# Side-chain chemistry at the interface of a minibinder and a bacterial transposase family protein

The site considered here, on a bacterial transposase family protein, poses a problem of mixed chemistry. Aliphatic and aromatic side chains from a short helix and neighboring strands lie beside a loop that presents backbone polar groups and a lysine. A binder has to fit this uneven surface while compensating for the water it displaces from polar atoms.

The target sequence, which may be one domain of the protein, is: MNQSLLYHAFGVREGYDYVRTEYHHGTVEFHLAVQSRLLICPHCEGRDVIRRGKRFRRIQTVPIGLKPVFLVTEVPRCQCRQCGQVFEVAPLLPRPMSTTPNG

The starting design is a helical minibinder of 94 residues: SLIEKFFDKKFEEFKKDLKKTSPKKIDNKFLFHIMMMAAHFQLFFRKASKEEKEEIKRLMEKHYNLISKLAKKYNVSPEIIEEFKETLEEIINQ

In silico complex, binder last:
């Protein structure tokens, strides 16, 4: 099980792989790829899917100090071999802030 | 302390990773490691007691000095180490 620092510090959930870091004018970008285990057909829940391309999303996460941090993740376009449905794998990043009940 | 051992281990992993990194990728790898170290400092600092915060500040200074020497060794772009210093100061002053 990949428990990465990105999971604990920046809300990168399991199923994402670190690719590289880019630094641009005081901002930090962590580039991520999507593991096959997240490629699940939303219609039949089949996992036998074909990647048919991708786009990228840039998602702001927790800053380091005052430095903005972005997760740049692929958004695969897939086709399910079981039902034929074409779908995108929506990013689950960043995870919405954990709501801590007021004590 | 356990916190000091944690950061000493992260620094050793950093040095090991740089040794196997091609010269063209050195700046990116360095930036990754310093930002991840800064993120760890931030997590510990936010959770720390007043006494622990002073220890974390000491560790920030220790590792800033070690990393600055490492940056000179690998001829890392100086803006990267300047960003590390600035980021640590931002964490302390938040």
């Amino acid at each position: 099980m990949n428990q990465s620092l990105l999971y604990h510090a920046f809300g990168v959930r399991e199923g994402y792989d670190y690719v590289r870091t880019e630094y641009h004018h005081g901002t930090v970008e962590f580039h991520l790829a999507v593991q096959s285990r997240l490629l699940i057909c939303p219609h039949c829940e089949g996992r036998d899917v074909i990647r048919r391309g991708k786009r990228f999303r840039r998602i702001q996460t927790v800053p380091i100090g005052l430095k903005p941090v972005f997760l740049v993740t692929e958004v695969p376009r897939c086709q399910c071999r079981q039902c034929g449905q074409v779908f995108e794998v929506a990013p689950l990043l960043p995870r919405p802030m954990s709501t801590t009940p007021n004590g | 302390s356990l916190i000091e051992k944690f950061f000493d281990k992260k620094f050793e992993e950093f040095k090991k990773d740089l040794k196997k990194t091609s010269p063209k990728k050195i700046d990116n790898k360095f930036l990754f490691h310093i930002m991840m170290m800064a993120a760890h400092f931030q997590l510990f600092f936010r959770k720390a007691s007043k006494e622990e915060k002073e220890e974390i500040k000491r560790l920030m200074e220790k590792h800033y000095n070690l990393i600055s020497k490492l940056a000179k060794k690998y001829n890392v772009s100086p803006e990267i180490i300047e960003e590390f210093k600035e980021t640590l100061e931002e964490i302390i002053n938040q």

Both the structures and the binding outcomes are computational predictions, not measured in any experiment. The starting design meets the target through its helices 2 and 4. Each variant is made from the best design so far and compared with it.

## The target loop and the rim of the site

E83W/E90M is expected to be a much weaker binder than the starting design, which is retained. Both glutamates lie on binder helix 4 and form salt bridges with target K67. E83 also hydrogen-bonds to target Y23, while E90 rests against target G65 and L66 and hydrogen-bonds to the L66 backbone. The variant cannot be placed reliably on the target. Loss of charge pairing is a plausible cause, but the effects of the two changes cannot be separated.

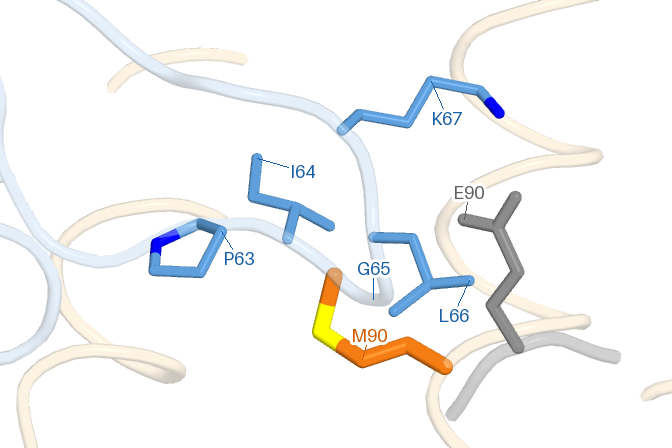
E90M, overlaid on the earlier design's pose near target G65, L66 and K67, with the old side chain in gray, the new one in orange and target residues in blue. Dashes in these pictures mark polar contacts in a single prediction; a bond that most other predictions lack is treated as absent in the text.

L43K, on helix 2, gives what is expected to be a stronger binder and becomes the best design so far. The leucine packs against target A9, whereas the lysine hydrogen-bonds to the backbone of target H8. A flexible side chain with a polar tip may suit this rim position, where a backbone carbonyl is within reach. Elsewhere, binder K10 gains contact with target L5, and binder F32 with target N2 and L5.

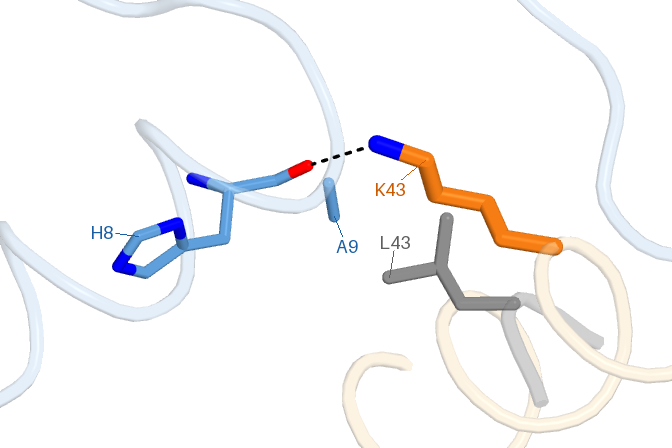
L43K beside target H8 and A9.

With Q42F/I91Q, a much weaker binder is expected, and neither change is kept. Q42, on binder helix 2, hydrogen-bonds to the backbone of target P63 and G65, which a phenylalanine side chain cannot do. I91, on helix 4, only grazes target G65. The model settles on no dependable binding arrangement, and either change could be responsible.

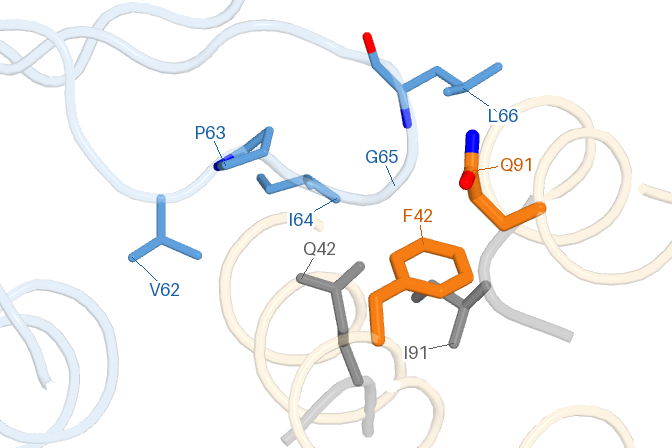
Q42F/I91Q alongside the target loop from V62 to L66.

The E13W/I91K variant is also expected to be a much weaker binder and is discarded. Binder E13, on helix 1, has no persistent contact with the target, and binder I91 has very little, yet the variant's position on the target becomes uncertain. The interface contacts do not explain this result.

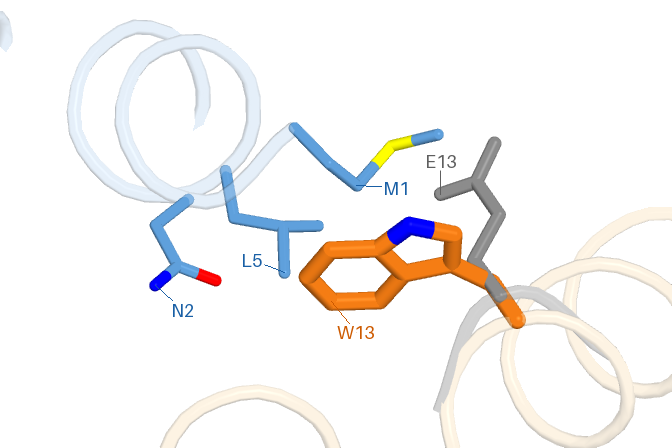
E13W with target M1, N2 and L5.

E90F alone is expected to make a much weaker binder, so the glutamate stays. No trustworthy model of the complex emerges. Phenylalanine can reproduce neither the salt bridge to target K67 nor the hydrogen bond to the target L66 backbone, which suggests that these polar interactions help locate helix 4 on the loop.

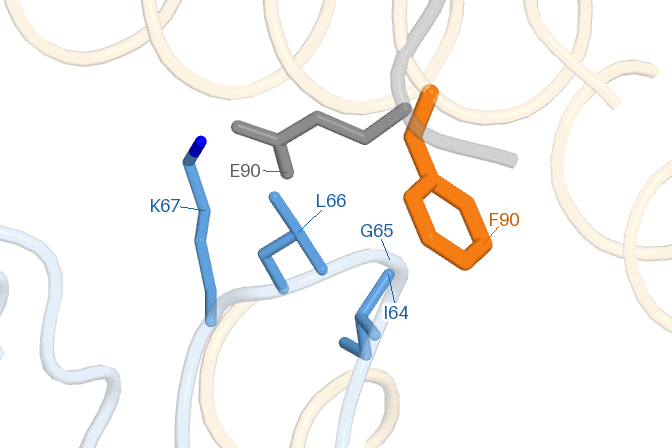
E90F, superimposed on the earlier design's pose, with target I64, G65, L66 and K67.

For I91Y, the expectation is again a much weaker binder, and the change is dropped. Although the isoleucine merely brushes target G65, replacing it is enough to leave the binding mode unresolved. One possibility is that I91 supports the binder's own packing, which would also fit the variants containing I91Q and I91K.

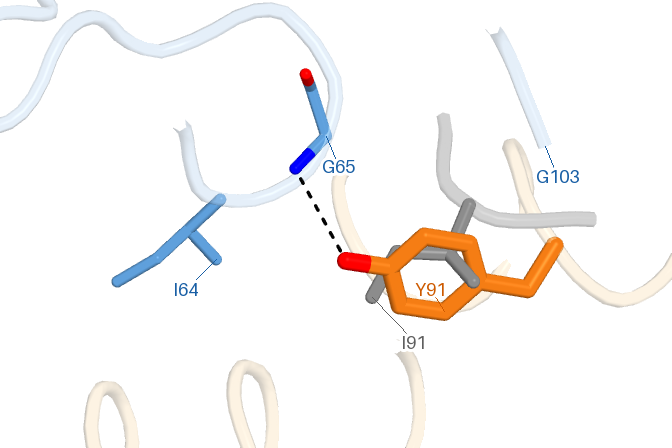
I91Y with target I64, G65 and G103.

## The central nonpolar patch and its borders

M35L/M36F, in the middle of helix 2, is expected to be a weaker binder and is not adopted. M35 contacts target Y23, V28, I64 and K67, but leucine reaches only V28 and I64. M36 lies against target L5, L6, F10 and F30, of which phenylalanine retains only L5. Binder H40 also loses contact with target H8. Both replacements are hydrophobic, so the difficulty probably lies in their shape.

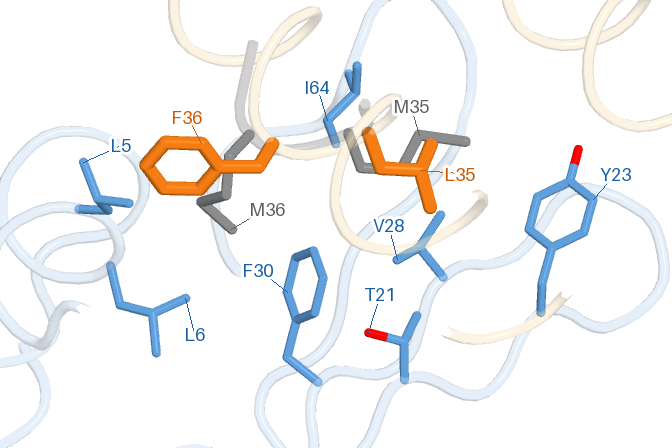
M35L/M36F among target L5, L6, Y23, V28, F30 and I64.

N28I is expected to give a weaker binder, which leaves the best design so far unchanged. N28, near the start of binder helix 2, hydrogen-bonds to the backbone of target T21. Isoleucine has no polar side-chain atoms and makes only glancing contact with target Y18, apparently too little to replace that bond.

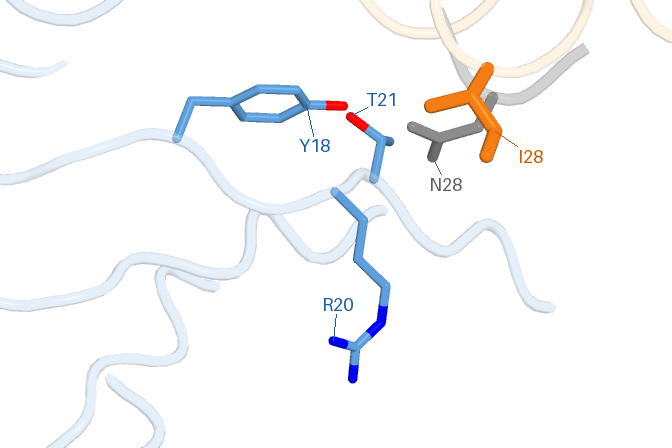
N28I next to target Y18, R20 and T21.

Q42T/E90F is expected to be a much weaker binder and is set aside. The original residues both hydrogen-bond to the target loop's backbone, Q42 at P63 and G65 and E90 at L66, and the variant has no well-defined placement. Threonine may be too short to substitute for glutamine. However, E90F is already very unfavorable alone, so this variant says little about Q42T.

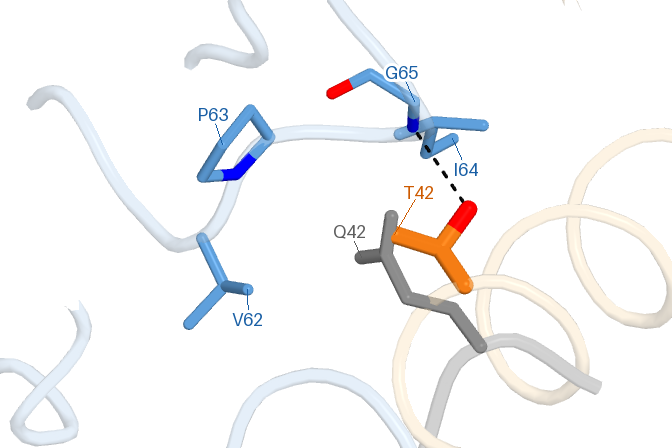
Q42T facing target V62, P63, I64 and G65.

K10E/M35F is expected to be a much stronger binder, and both changes are carried forward. Binder position 10, on helix 1, touches target L5 as either lysine or glutamate. F35 contacts target Y23, V28, I64 and K67, just as the methionine does, while binder H40 loses its contact with target H8. The contacts alone therefore do not account for the gain. A rigid aromatic ring may fill the same space more fully, although the charge reversal at position 10 could also contribute.

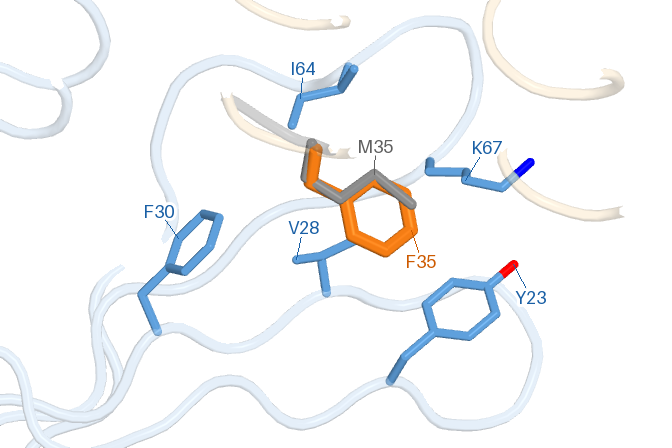
M35F amid target Y23, V28, F30, I64 and K67.

On this new background, A38Y/E90M is expected to be a weaker binder and is not retained. Position 38, on binder helix 2, hardly reaches target I64 with either side chain. M90 still lies against target G65 and L66 but lacks the backbone hydrogen bond and the salt bridge to target K67. Binder F35 and T87 also lose interactions with K67, and T87 no longer packs against target I64. These losses seem to outweigh a new hydrogen bond from binder H40 to the target L5 backbone.

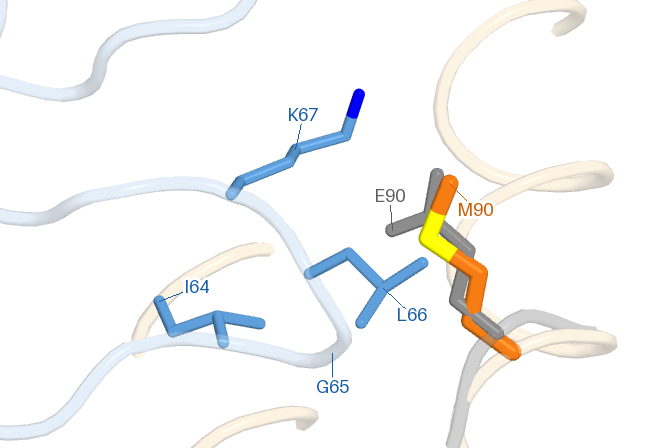
E90M beside target I64, G65, L66 and K67.

Combining the changes N28Y/E90R is expected to yield a much weaker binder, so neither is taken up. Binder N28 here hydrogen-bonds to target Y18 and the T21 backbone, whereas tyrosine only packs against target Y18 and R20. R90 keeps contact with target G65 but puts a positive charge near target K67, which also loses its hydrogen bond with binder T87. Charge repulsion and lost hydrogen bonds may both contribute.

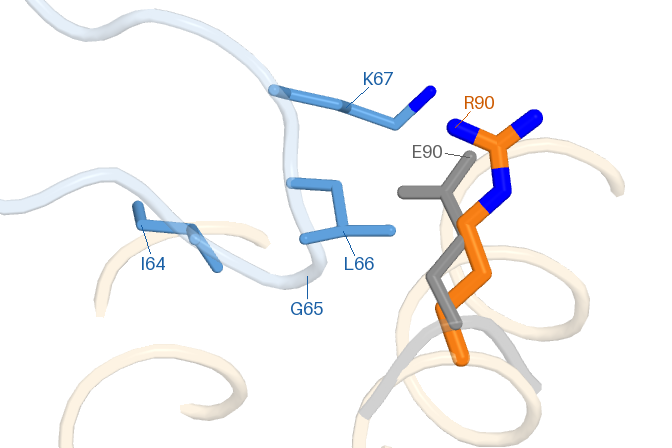
E90R near the target loop from I64 to K67.

F32Q is expected to be a much weaker binder and is rejected. On helix 2, the phenylalanine sits among target N2, L6, Y18 and F30, while glutamine makes only a marginal contact with target T21. Because this change is made alone, it points to an important role for F32, most likely in covering nonpolar surface between the target's helix and strands.

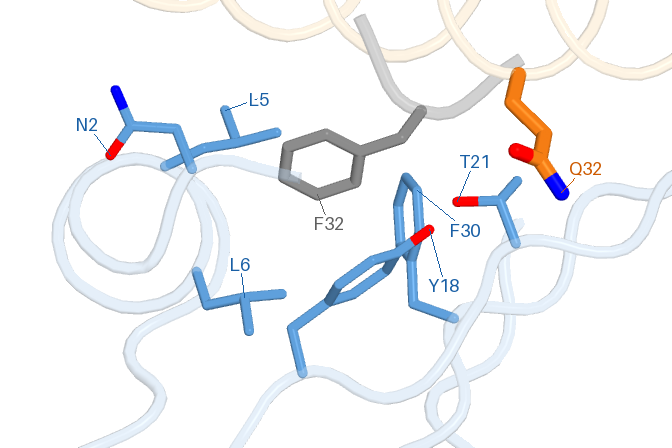
F32Q with target N2, L6, Y18, T21 and F30.

## The periphery and the surfaces around target Y23 and K67

K29D/Q94P is expected to be a stronger binder and becomes the best design so far. K29, on helix 2, lightly touches target N2, and Q94, at the binder's C terminus, lightly touches target L66. Neither replacement stays in contact with the target, so direct interactions offer no explanation. An effect on overall charge or local conformation is possible, and neither change can be credited separately.

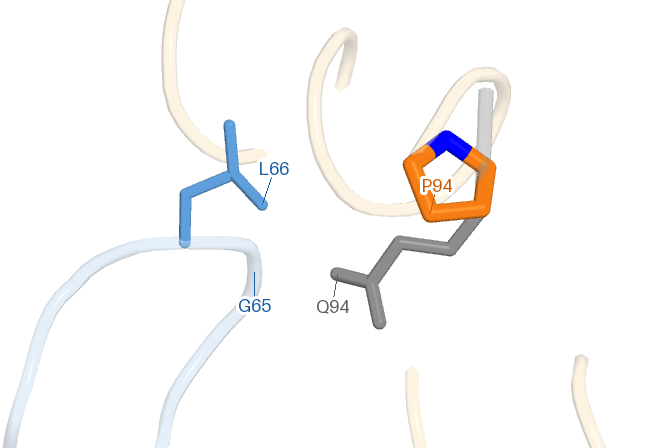
Q94P with target G65 and L66.

For F35E/I91P, a much weaker binder is expected, and the variant is discarded. F35 here contacts target Y23, V28, F30, I64 and K67. Glutamate hydrogen-bonds to Y23 and pairs with K67, but it loses I64 and brings a charge against nonpolar V28 and F30. Meanwhile, binder E86 and E90 lose their own salt bridges to K67. P91 packs against target I64 and G65, though proline may distort helix 4. Whichever change dominates, new polar contacts do not guarantee better predicted binding.

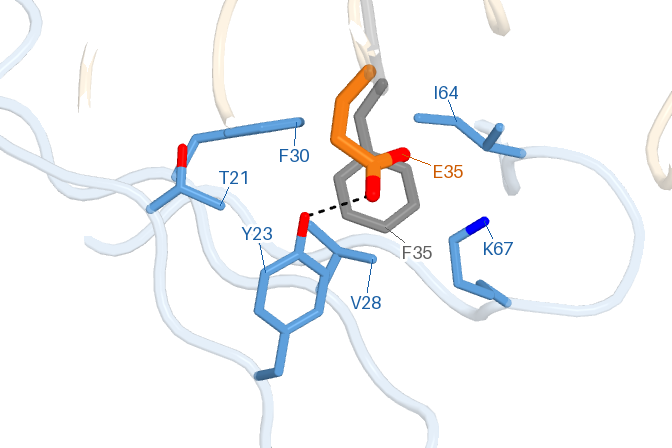
F35E among target Y23, V28, F30, I64 and K67.

F35N, made alone, is likewise expected to be a much weaker binder, so phenylalanine remains. Asparagine keeps contact with target F30 and I64 but not with Y23, V28 or K67, and the salt bridge from binder E86 to target K67 disappears. Even without a charge, a small polar side chain appears poorly suited to this largely hydrophobic patch.

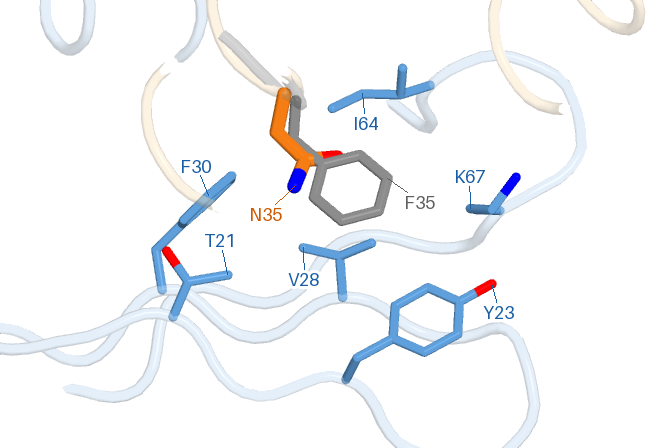
F35N with target Y23, V28, F30, I64 and K67.

The E83D/E90R variant is expected to be a weaker binder and is not kept. D83 preserves the packing and hydrogen bond with target Y23, but the shorter side chain no longer pairs with target K67. R90 touches target G65 and gives up the glutamate's interactions with L66 and K67. Binder T87 also loses its hydrogen bond to K67, while binder H40 gains one to the target L5 backbone. A looser hold on the loop is the likely cost.

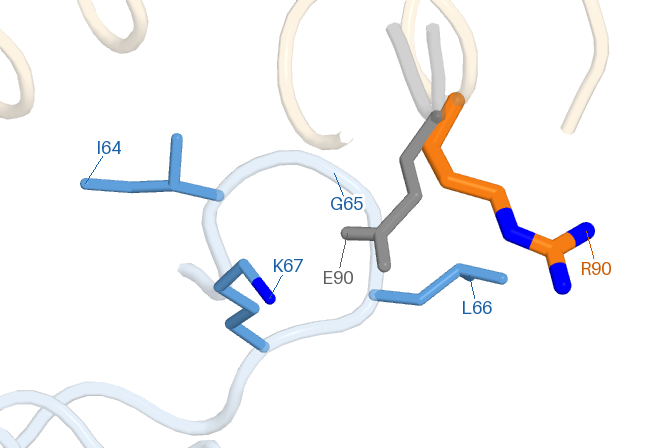
E90R alongside target I64, G65, L66 and K67.

With M36Y/A39W, the design is expected to be a much weaker binder, and both helix 2 changes are dropped. Y36 hydrogen-bonds to target N2 and still touches L5, but it loses the methionine's contacts with target L6, F10 and F30. W39 adds target L5 and A9 to the alanine's contacts with F10 and I64. New contacts form with target M1 and E22, while binder F35 loses target F30 and binder E10 and M37 lose target L5. This pattern suggests that the added bulk shifts how the helix sits.

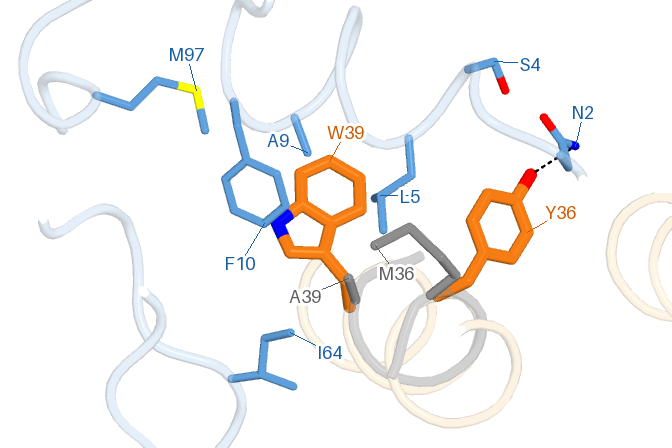
M36Y/A39W with target N2, L5, A9, F10 and I64.

E83L/E86Q is expected to be a binder of about equal strength, and the best design so far stands. On helix 4, L83 still packs against target Y23 but loses the hydrogen bond to it and the salt bridge to target K67. Q86 replaces a salt bridge to K67 with a hydrogen bond, and binder T87 loses contact with target I64. These two charges thus appear dispensable, perhaps because binder E90 still pairs with the lysine.

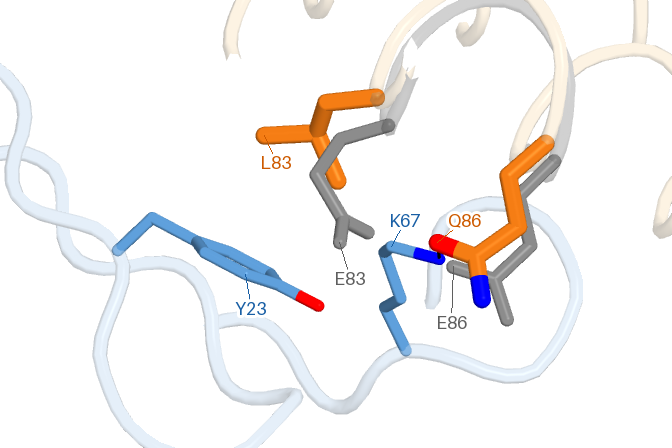
E83L/E86Q beside target Y23 and K67.

## The interface as a whole

The best design overall carries K10E/K29D/M35F/L43K/Q94P. It is expected to be a much stronger binder than the starting design, and its interface is modeled with confidence.

Its sequence is: SLIEKFFDKEFEEFKKDLKKTSPKKIDNDFLFHIFMMAAHFQKFFRKASKEEKEEIKRLMEKHYNLISKLAKKYNVSPEIIEEFKETLEEIINP

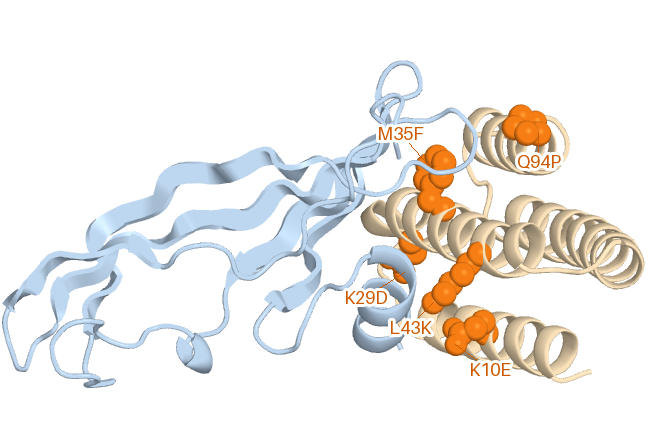
The whole final complex, with the target in pale blue, the binder in pale orange and side chains that differ from the starting design as orange spheres.

The predictions favor a closely fitted hydrophobic face on binder helix 2. Phenylalanine is favored at position 32, against target L6, Y18 and F30, and at position 35, against target Y23, V28, F30 and I64. Beside them, flexible M36 and small A39 cover target F10, and variants with aromatic residues at these binder positions fare worse, although each involves paired changes. At the ends of this face, the models prefer side chains that hydrogen-bond to the target backbone: asparagine at binder position 28 and lysine at 43. Binder Q42 plays a similar structural role, but its contribution is never isolated.

On binder helix 4, the predictions favor glutamate at position 90, where it engages both the backbone of target L66 and the charge of target K67. With E90 present, leucine at 83 and glutamine at 86 are tolerated together. Isoleucine is preferred at 91 despite its minimal contact with the target. The models argue against polar residues at binder positions 32 and 35, added bulk at 36 and 39 together, and nonpolar or positively charged replacements at 90.